Point mutations in a minibinder against a Brevibacillus DUF2294 protein

A tyrosine, with its broad ring and polar tip, is the most distinctive residue of the site considered here, a largely β-stranded surface of the DUF2294 domain-containing protein from Brevibacillus. All structures and binding outcomes that follow come from a structure prediction model, and none is measured.

Target sequence: MMKKTVEQGSLEQEIMTFVSAFIKKTNGRGPRDVKVKMVDNLMLYFIEGILSPMEKYILQSPQGKSTIFEARRLYVENIKEERVAAFEKILNAKVIDHYIGWDLDKDSAVGVVVYEK

Starting binder, a helical minibinder of 94 residues: GKEELKEKMREFLKEIREKFNEGTPEGYEAVYELAAKMAAWLFLELVKAPEEVKELLENAIKFVGKLLRLAVKLPAGAEEARKLLDEFQEEINQ

Backbone model:
């Protein structure tokens, strides 16, 4: 209904703003674009412009992709608690799990947050 | 189109069902991972979706969300997970 639709749109915007700001804080530069969609117990986000200039140079090497995937896995491990806590505050709900997938060839990432409604 | 999306959904379901039927901790972990990959794929499709397939993709995302919630508890709730898989299979086979 109208109130619920507006509230969902407000939450999606707040998450977009947070994700952009968080990446700028932790990576030094914000992404080119962030899209967010909430469906039932899922909050999904899609980020374009994730690669730093340094990462783009690393990708030129044969081991570049595996090196960046491992570095990004470690990055996520070290920021996960802070990011999850922020999502829980915005959603006013417990986050059950958070999946992140990267497409380095397309300079993009997707997040899947599973939460309790 | 719609049929191409359903075909890929069927491919995901086939793999998920195979891992679910193994009945092992490794199989259940694979169910979770496949469901998460499916959710990511559905969202990327939803971002670019024309109106005609939007409802199909949103319904599939709802299915995957329910599956992810159940998958973290497997083998607890396996009967509910099987029912969910069967129901969605019927939905996309139309």

Each step makes one mutation in the incumbent, the best design so far, and is judged against it. The first incumbent is the starting binder, which has no reliable placement on the target.

1. R69F, in helix 3 of the binder, leaves predicted binding about the same. The new ring lies against target Y99, whereas the arginine had no dependable contacts. This aromatic pairing brings no overall advantage, and the mutation is not kept.

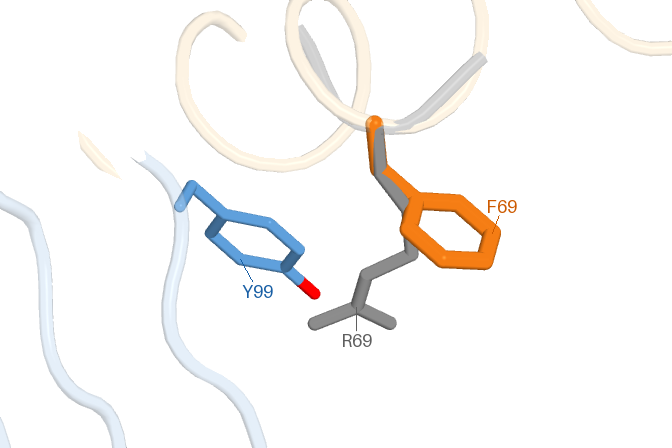
R69F beside target Y99, with the old binder laid onto the new pose; in the close-ups the old side chain is gray, the new one orange and target residues blue. Dashes in these pictures mark polar contacts in a single prediction; the text follows the consensus of the predictions, so the two can differ.

2. A39W, in helix 2, is predicted to diminish binding. Neither version docks convincingly, so no contact explains the loss. Tryptophan may simply need more room than an alanine position offers.

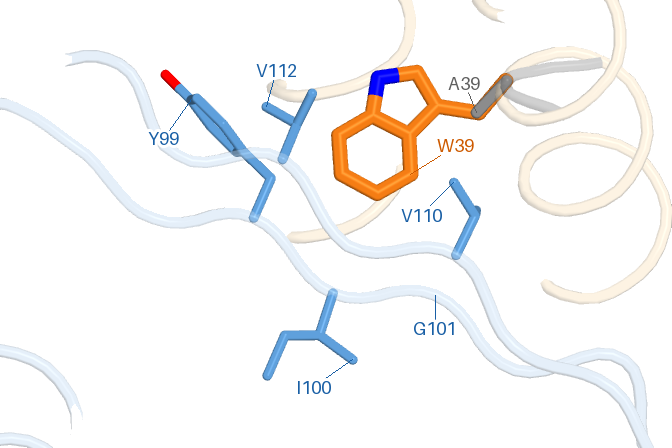
A39W with target Y99, I100, G101, V110 and V112, the old binder laid onto the new pose.

3. With G65K, in helix 3, predicted binding is weaker. The binder's position is uncertain before and after. A long, charged side chain where there was none could obstruct the approach of the helix, though this is conjecture.

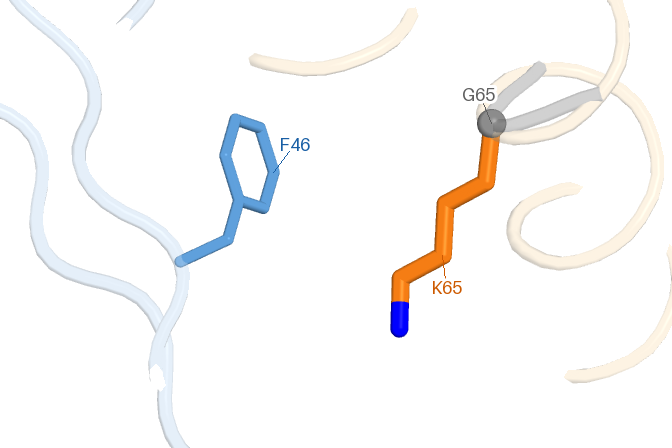
G65K with target F46, the old binder laid onto the new pose.

4. The predicted effect of Y32E, in helix 2, is neutral. Exchanging an aromatic ring for a carboxylate leaves the binder without a settled pose, so the step says little about what this position needs. The tyrosine stays.

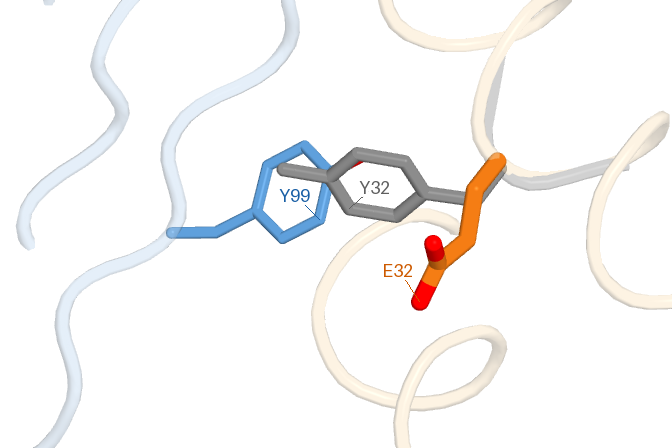
Y32E with target Y99, the old binder laid onto the new pose.

5. L68E, in helix 3, has a negative predicted effect. No trustworthy contacts exist for either residue. Glutamate is costly to bury, which would matter if the leucine packs within the binder or against the target.

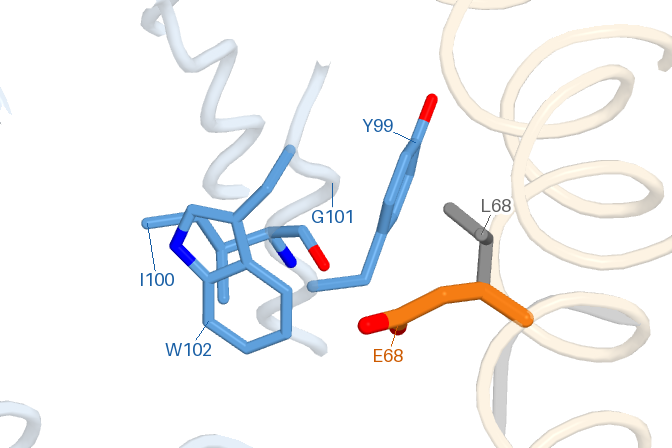
L68E with target Y99, I100, G101 and W102, the old binder laid onto the new pose.

6. K62Y, also in helix 3, is predicted to diminish binding. A flexible, positively charged side chain becomes a neutral ring, but with both poses in doubt the loss cannot be traced to a target partner.

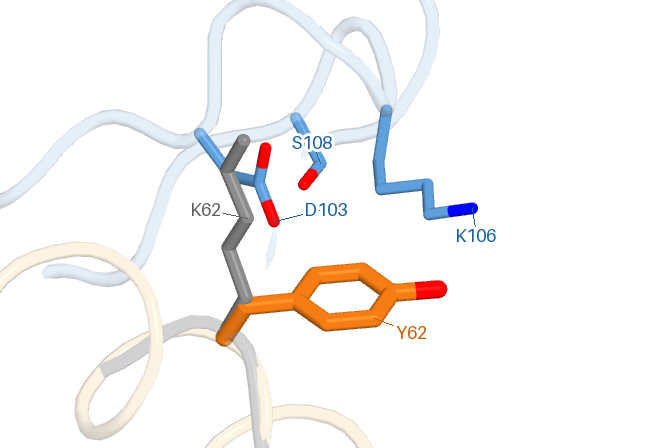
K62Y with target D103, K106 and S108, the old binder laid onto the new pose.

7. Predicted binding is weaker with A39K, in helix 2. Again there is no reliable interface to inspect. Lysine and tryptophan share little except being much larger than alanine, which suggests that size is the difficulty here.

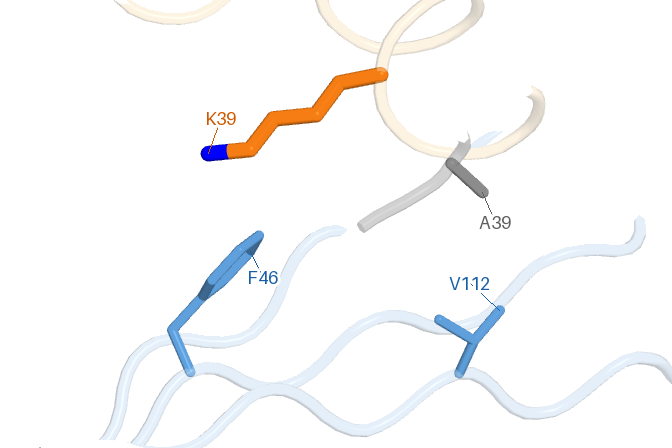
A39K with target F46 and V112.

8. For F43R, in helix 2, the predicted effect is negative. The binder is not securely placed with either residue. Trading a hydrophobic ring for a charged group may remove surface that it needs in order to dock.

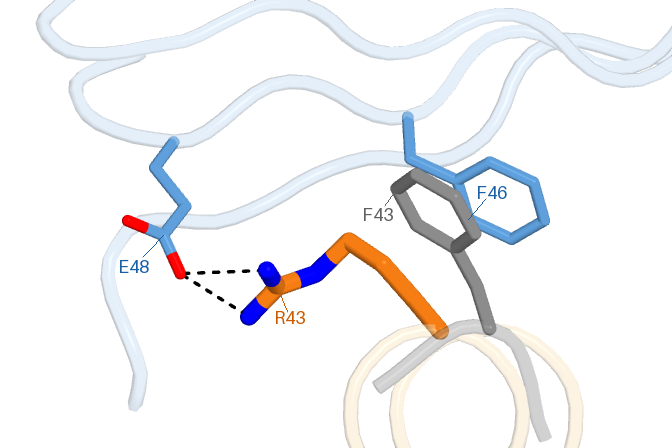
F43R with target F46 and E48, the old binder laid onto the new pose.

9. L44V, in helix 2, makes little difference to predicted binding. The valine rests on target F46, where the leucine had no assignable partner. A small aliphatic group suits an aromatic face, but the contact yields no net gain and leucine is retained.

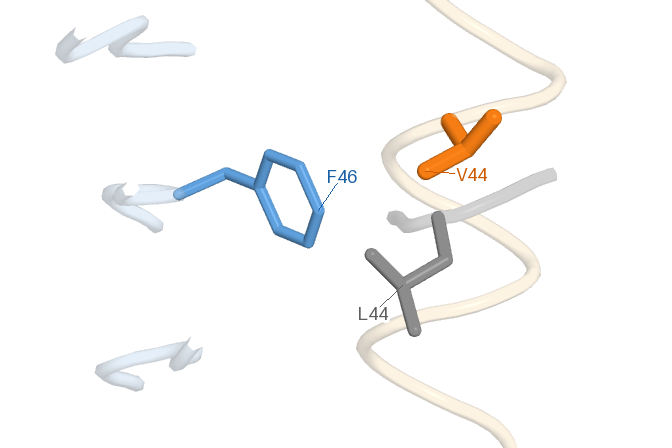
L44V with target F46.

10. I61S, in helix 3, is predicted to diminish binding. Both placements are unreliable, so the cause is unresolved, although serine gives up most of the nonpolar surface that isoleucine offers for packing.

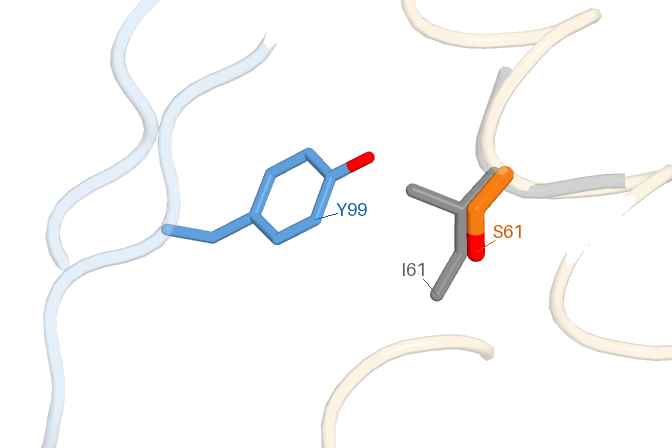
I61S with target Y99, the old binder laid onto the new pose.

11. Q89E, in helix 4, leaves predicted binding essentially unchanged. The mutation adds a negative charge with almost no change of shape, and the pose remains undetermined. It is not carried forward.

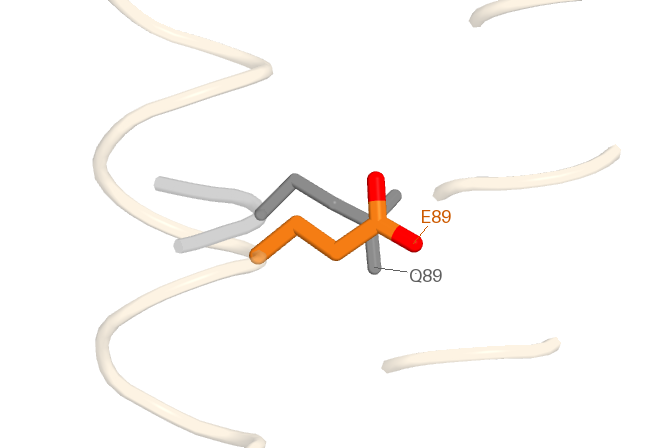
Q89E, with no target residue close enough to be drawn.

12. With L46R, in helix 2 of the binder, predicted binding is weaker. A nonpolar side chain becomes a longer, positive one, but neither design gives contacts firm enough to account for the result. The starting binder is still the incumbent.

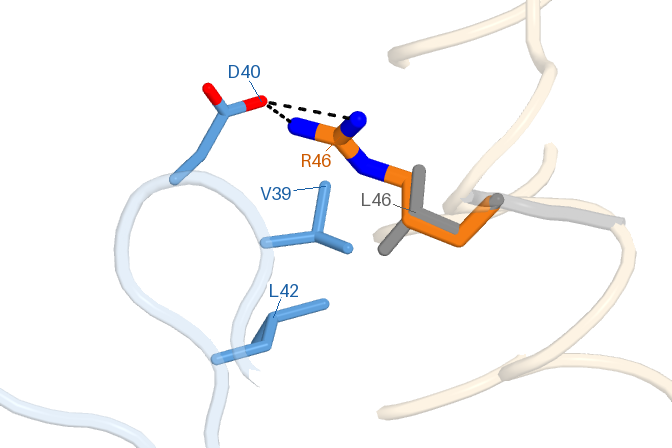
L46R with target V39, D40 and L42, the old binder laid onto the new pose.

13. M38F, in helix 2, is predicted to boost binding greatly. The binder now takes up a defined pose, yet F38 itself makes no consistent contact with the target. The benefit is presumably indirect: a rigid ring in place of a flexible methionine may pack the helices into an arrangement better suited to the target. This design becomes the incumbent.

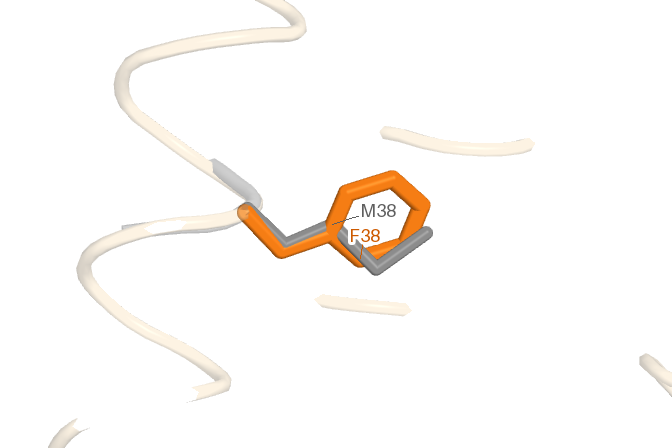
M38F, the old binder laid onto the new pose, with no target residue close enough to be drawn.

14. G65A, in helix 3, has a strongly positive predicted effect. Glycine only grazes target L42, whereas the methyl group of alanine packs against it. Alanine also favors a helix more than glycine does, so both packing and stability may contribute. Given the earlier result with lysine, the position seems to suit a small nonpolar group. A salt bridge from binder R69 to target D97 disappears, evidently an affordable loss. The incumbent now carries M38F/G65A.

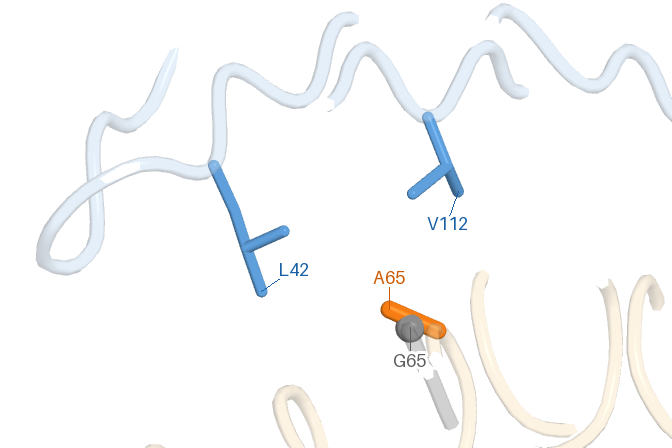
G65A with target L42 and V112.

15. F43E, in helix 2, is predicted to diminish binding sharply. In the incumbent, F43 lies across target K35, V36, K37, L44, Y45 and F46, and with glutamate the binder loses its defined pose. The nearby lysines do not appear to compensate. Since arginine was also unfavorable, the likely requirement is a broad hydrophobic face, which neither charged residue supplies.

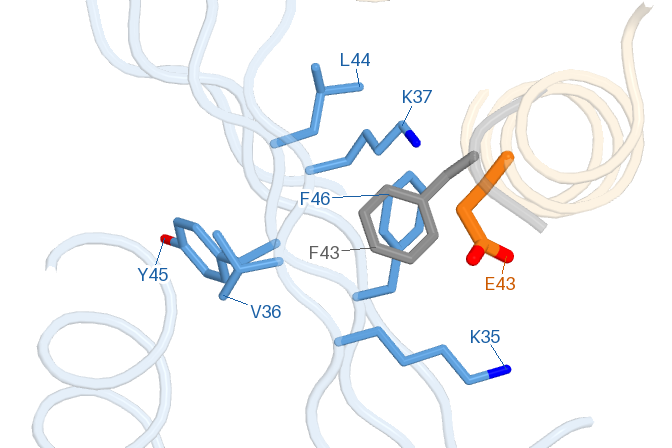
F43E with target K35, V36, K37, L44, Y45 and F46.

16. Predicted binding is much weaker with Y32F, in helix 2. The tyrosine packs on target Y99 and forms a hydrogen bond to the backbone of target I100; phenylalanine keeps the packing but loses the bond. Further along the helix, binder L46 and V47 lose their contacts with target K37 and K35, respectively, while the salt bridge from binder R69 to target D97 returns. The hydroxyl therefore seems to hold helix 2 in register. Y32E was probably neutral because the starting binder had no settled interface to disturb.

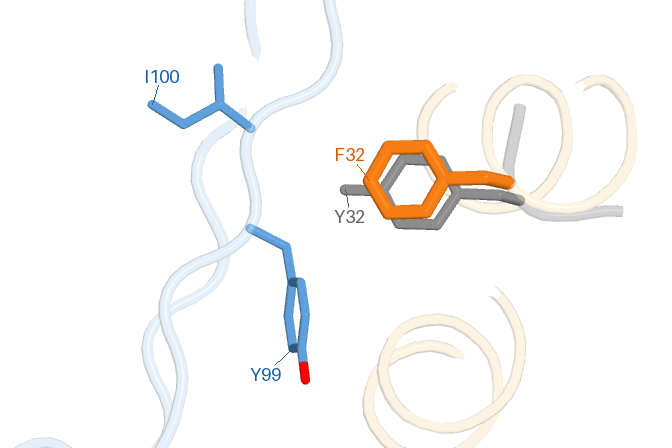
Y32F with target Y99 and I100.

17. L46R, now made in the M38F/G65A incumbent, has a strongly negative predicted effect. The leucine packs against target K37, probably along the hydrocarbon part of the lysine, and with arginine no reliable pose remains. Placing two positive charges together is a plausible cause, and the direction agrees with step 12.

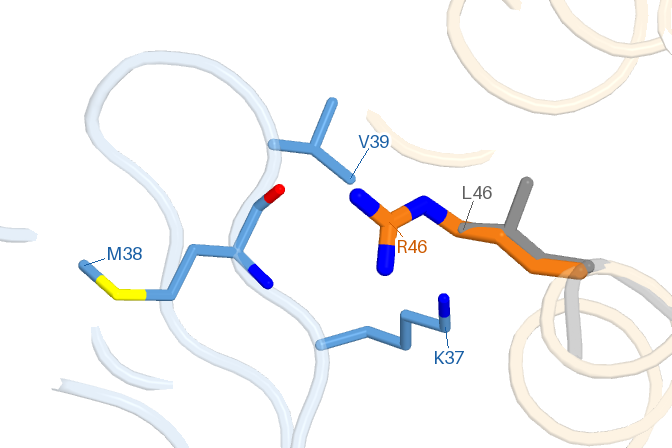
L46R with target K37, M38 and V39, the variant laid onto the earlier design's pose.

18. A39R, in helix 2, is predicted to diminish binding severely. Alanine lightly brushes target V110 and V112, and the arginine variant can no longer be placed with confidence. As tryptophan and lysine were also unfavorable, the light contact probably marks a close approach to the strand, with no room for a large side chain.

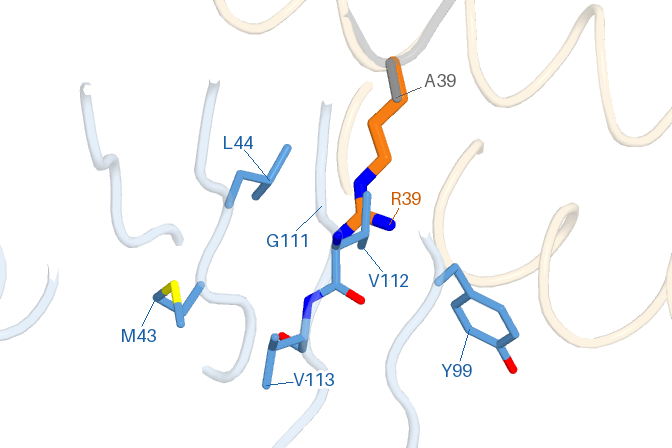
A39R with target M43, L44, Y99, G111, V112 and V113, the variant laid onto the earlier design's pose.

The best design overall is M38F/G65A, from step 14. Its predicted binding is far stronger than that of the starting binder, and its interface is modelled with confidence.

Final sequence: GKEELKEKMREFLKEIREKFNEGTPEGYEAVYELAAKFAAWLFLELVKAPEEVKELLENAIKFVAKLLRLAVKLPAGAEEARKLLDEFQEEINQ

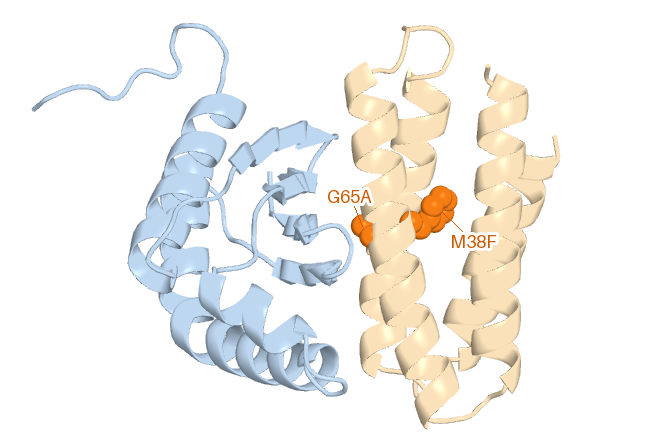
The whole final complex, with the target pale blue, the binder pale orange and the side chains that differ from the start as orange spheres.

Against this target, the predictions favor two helices presenting mostly nonpolar side chains to the strands. On binder helix 2, they favor a large hydrophobic ring at position 43, spanning target K35 to K37 and L44 to F46, and a tyrosine at 32, which both packs on target Y99 and bonds to the I100 backbone. Position 46 suits an uncharged aliphatic residue against target K37, and position 39 a very small one beside target V110 and V112. Binder A40 and L44 cover target F46, and V47 meets target K35 and K37, although these contacts are less well tested.

On helix 3, the predictions favor alanine at 65 against target L42, flanked by hydrophobic residues: I61 on target L44, L68 on target Y99 and V112, and V72 on target Y99. Binder E58 packs on target V39, and K62 forms a salt bridge with D40 in a target loop. The mutations at 61, 62 and 68 were tried only before a pose emerged, but their negative predicted effects are consistent with these roles. Phenylalanine is favored at binder position 38, apparently for its effect within the binder.

The changes predicted to be most damaging are charge at binder position 43, positive charge at 46, bulk at 39 and removal of the hydroxyl at 32. Lysine at 65 is also disfavored, and a salt bridge to target D97 appears dispensable.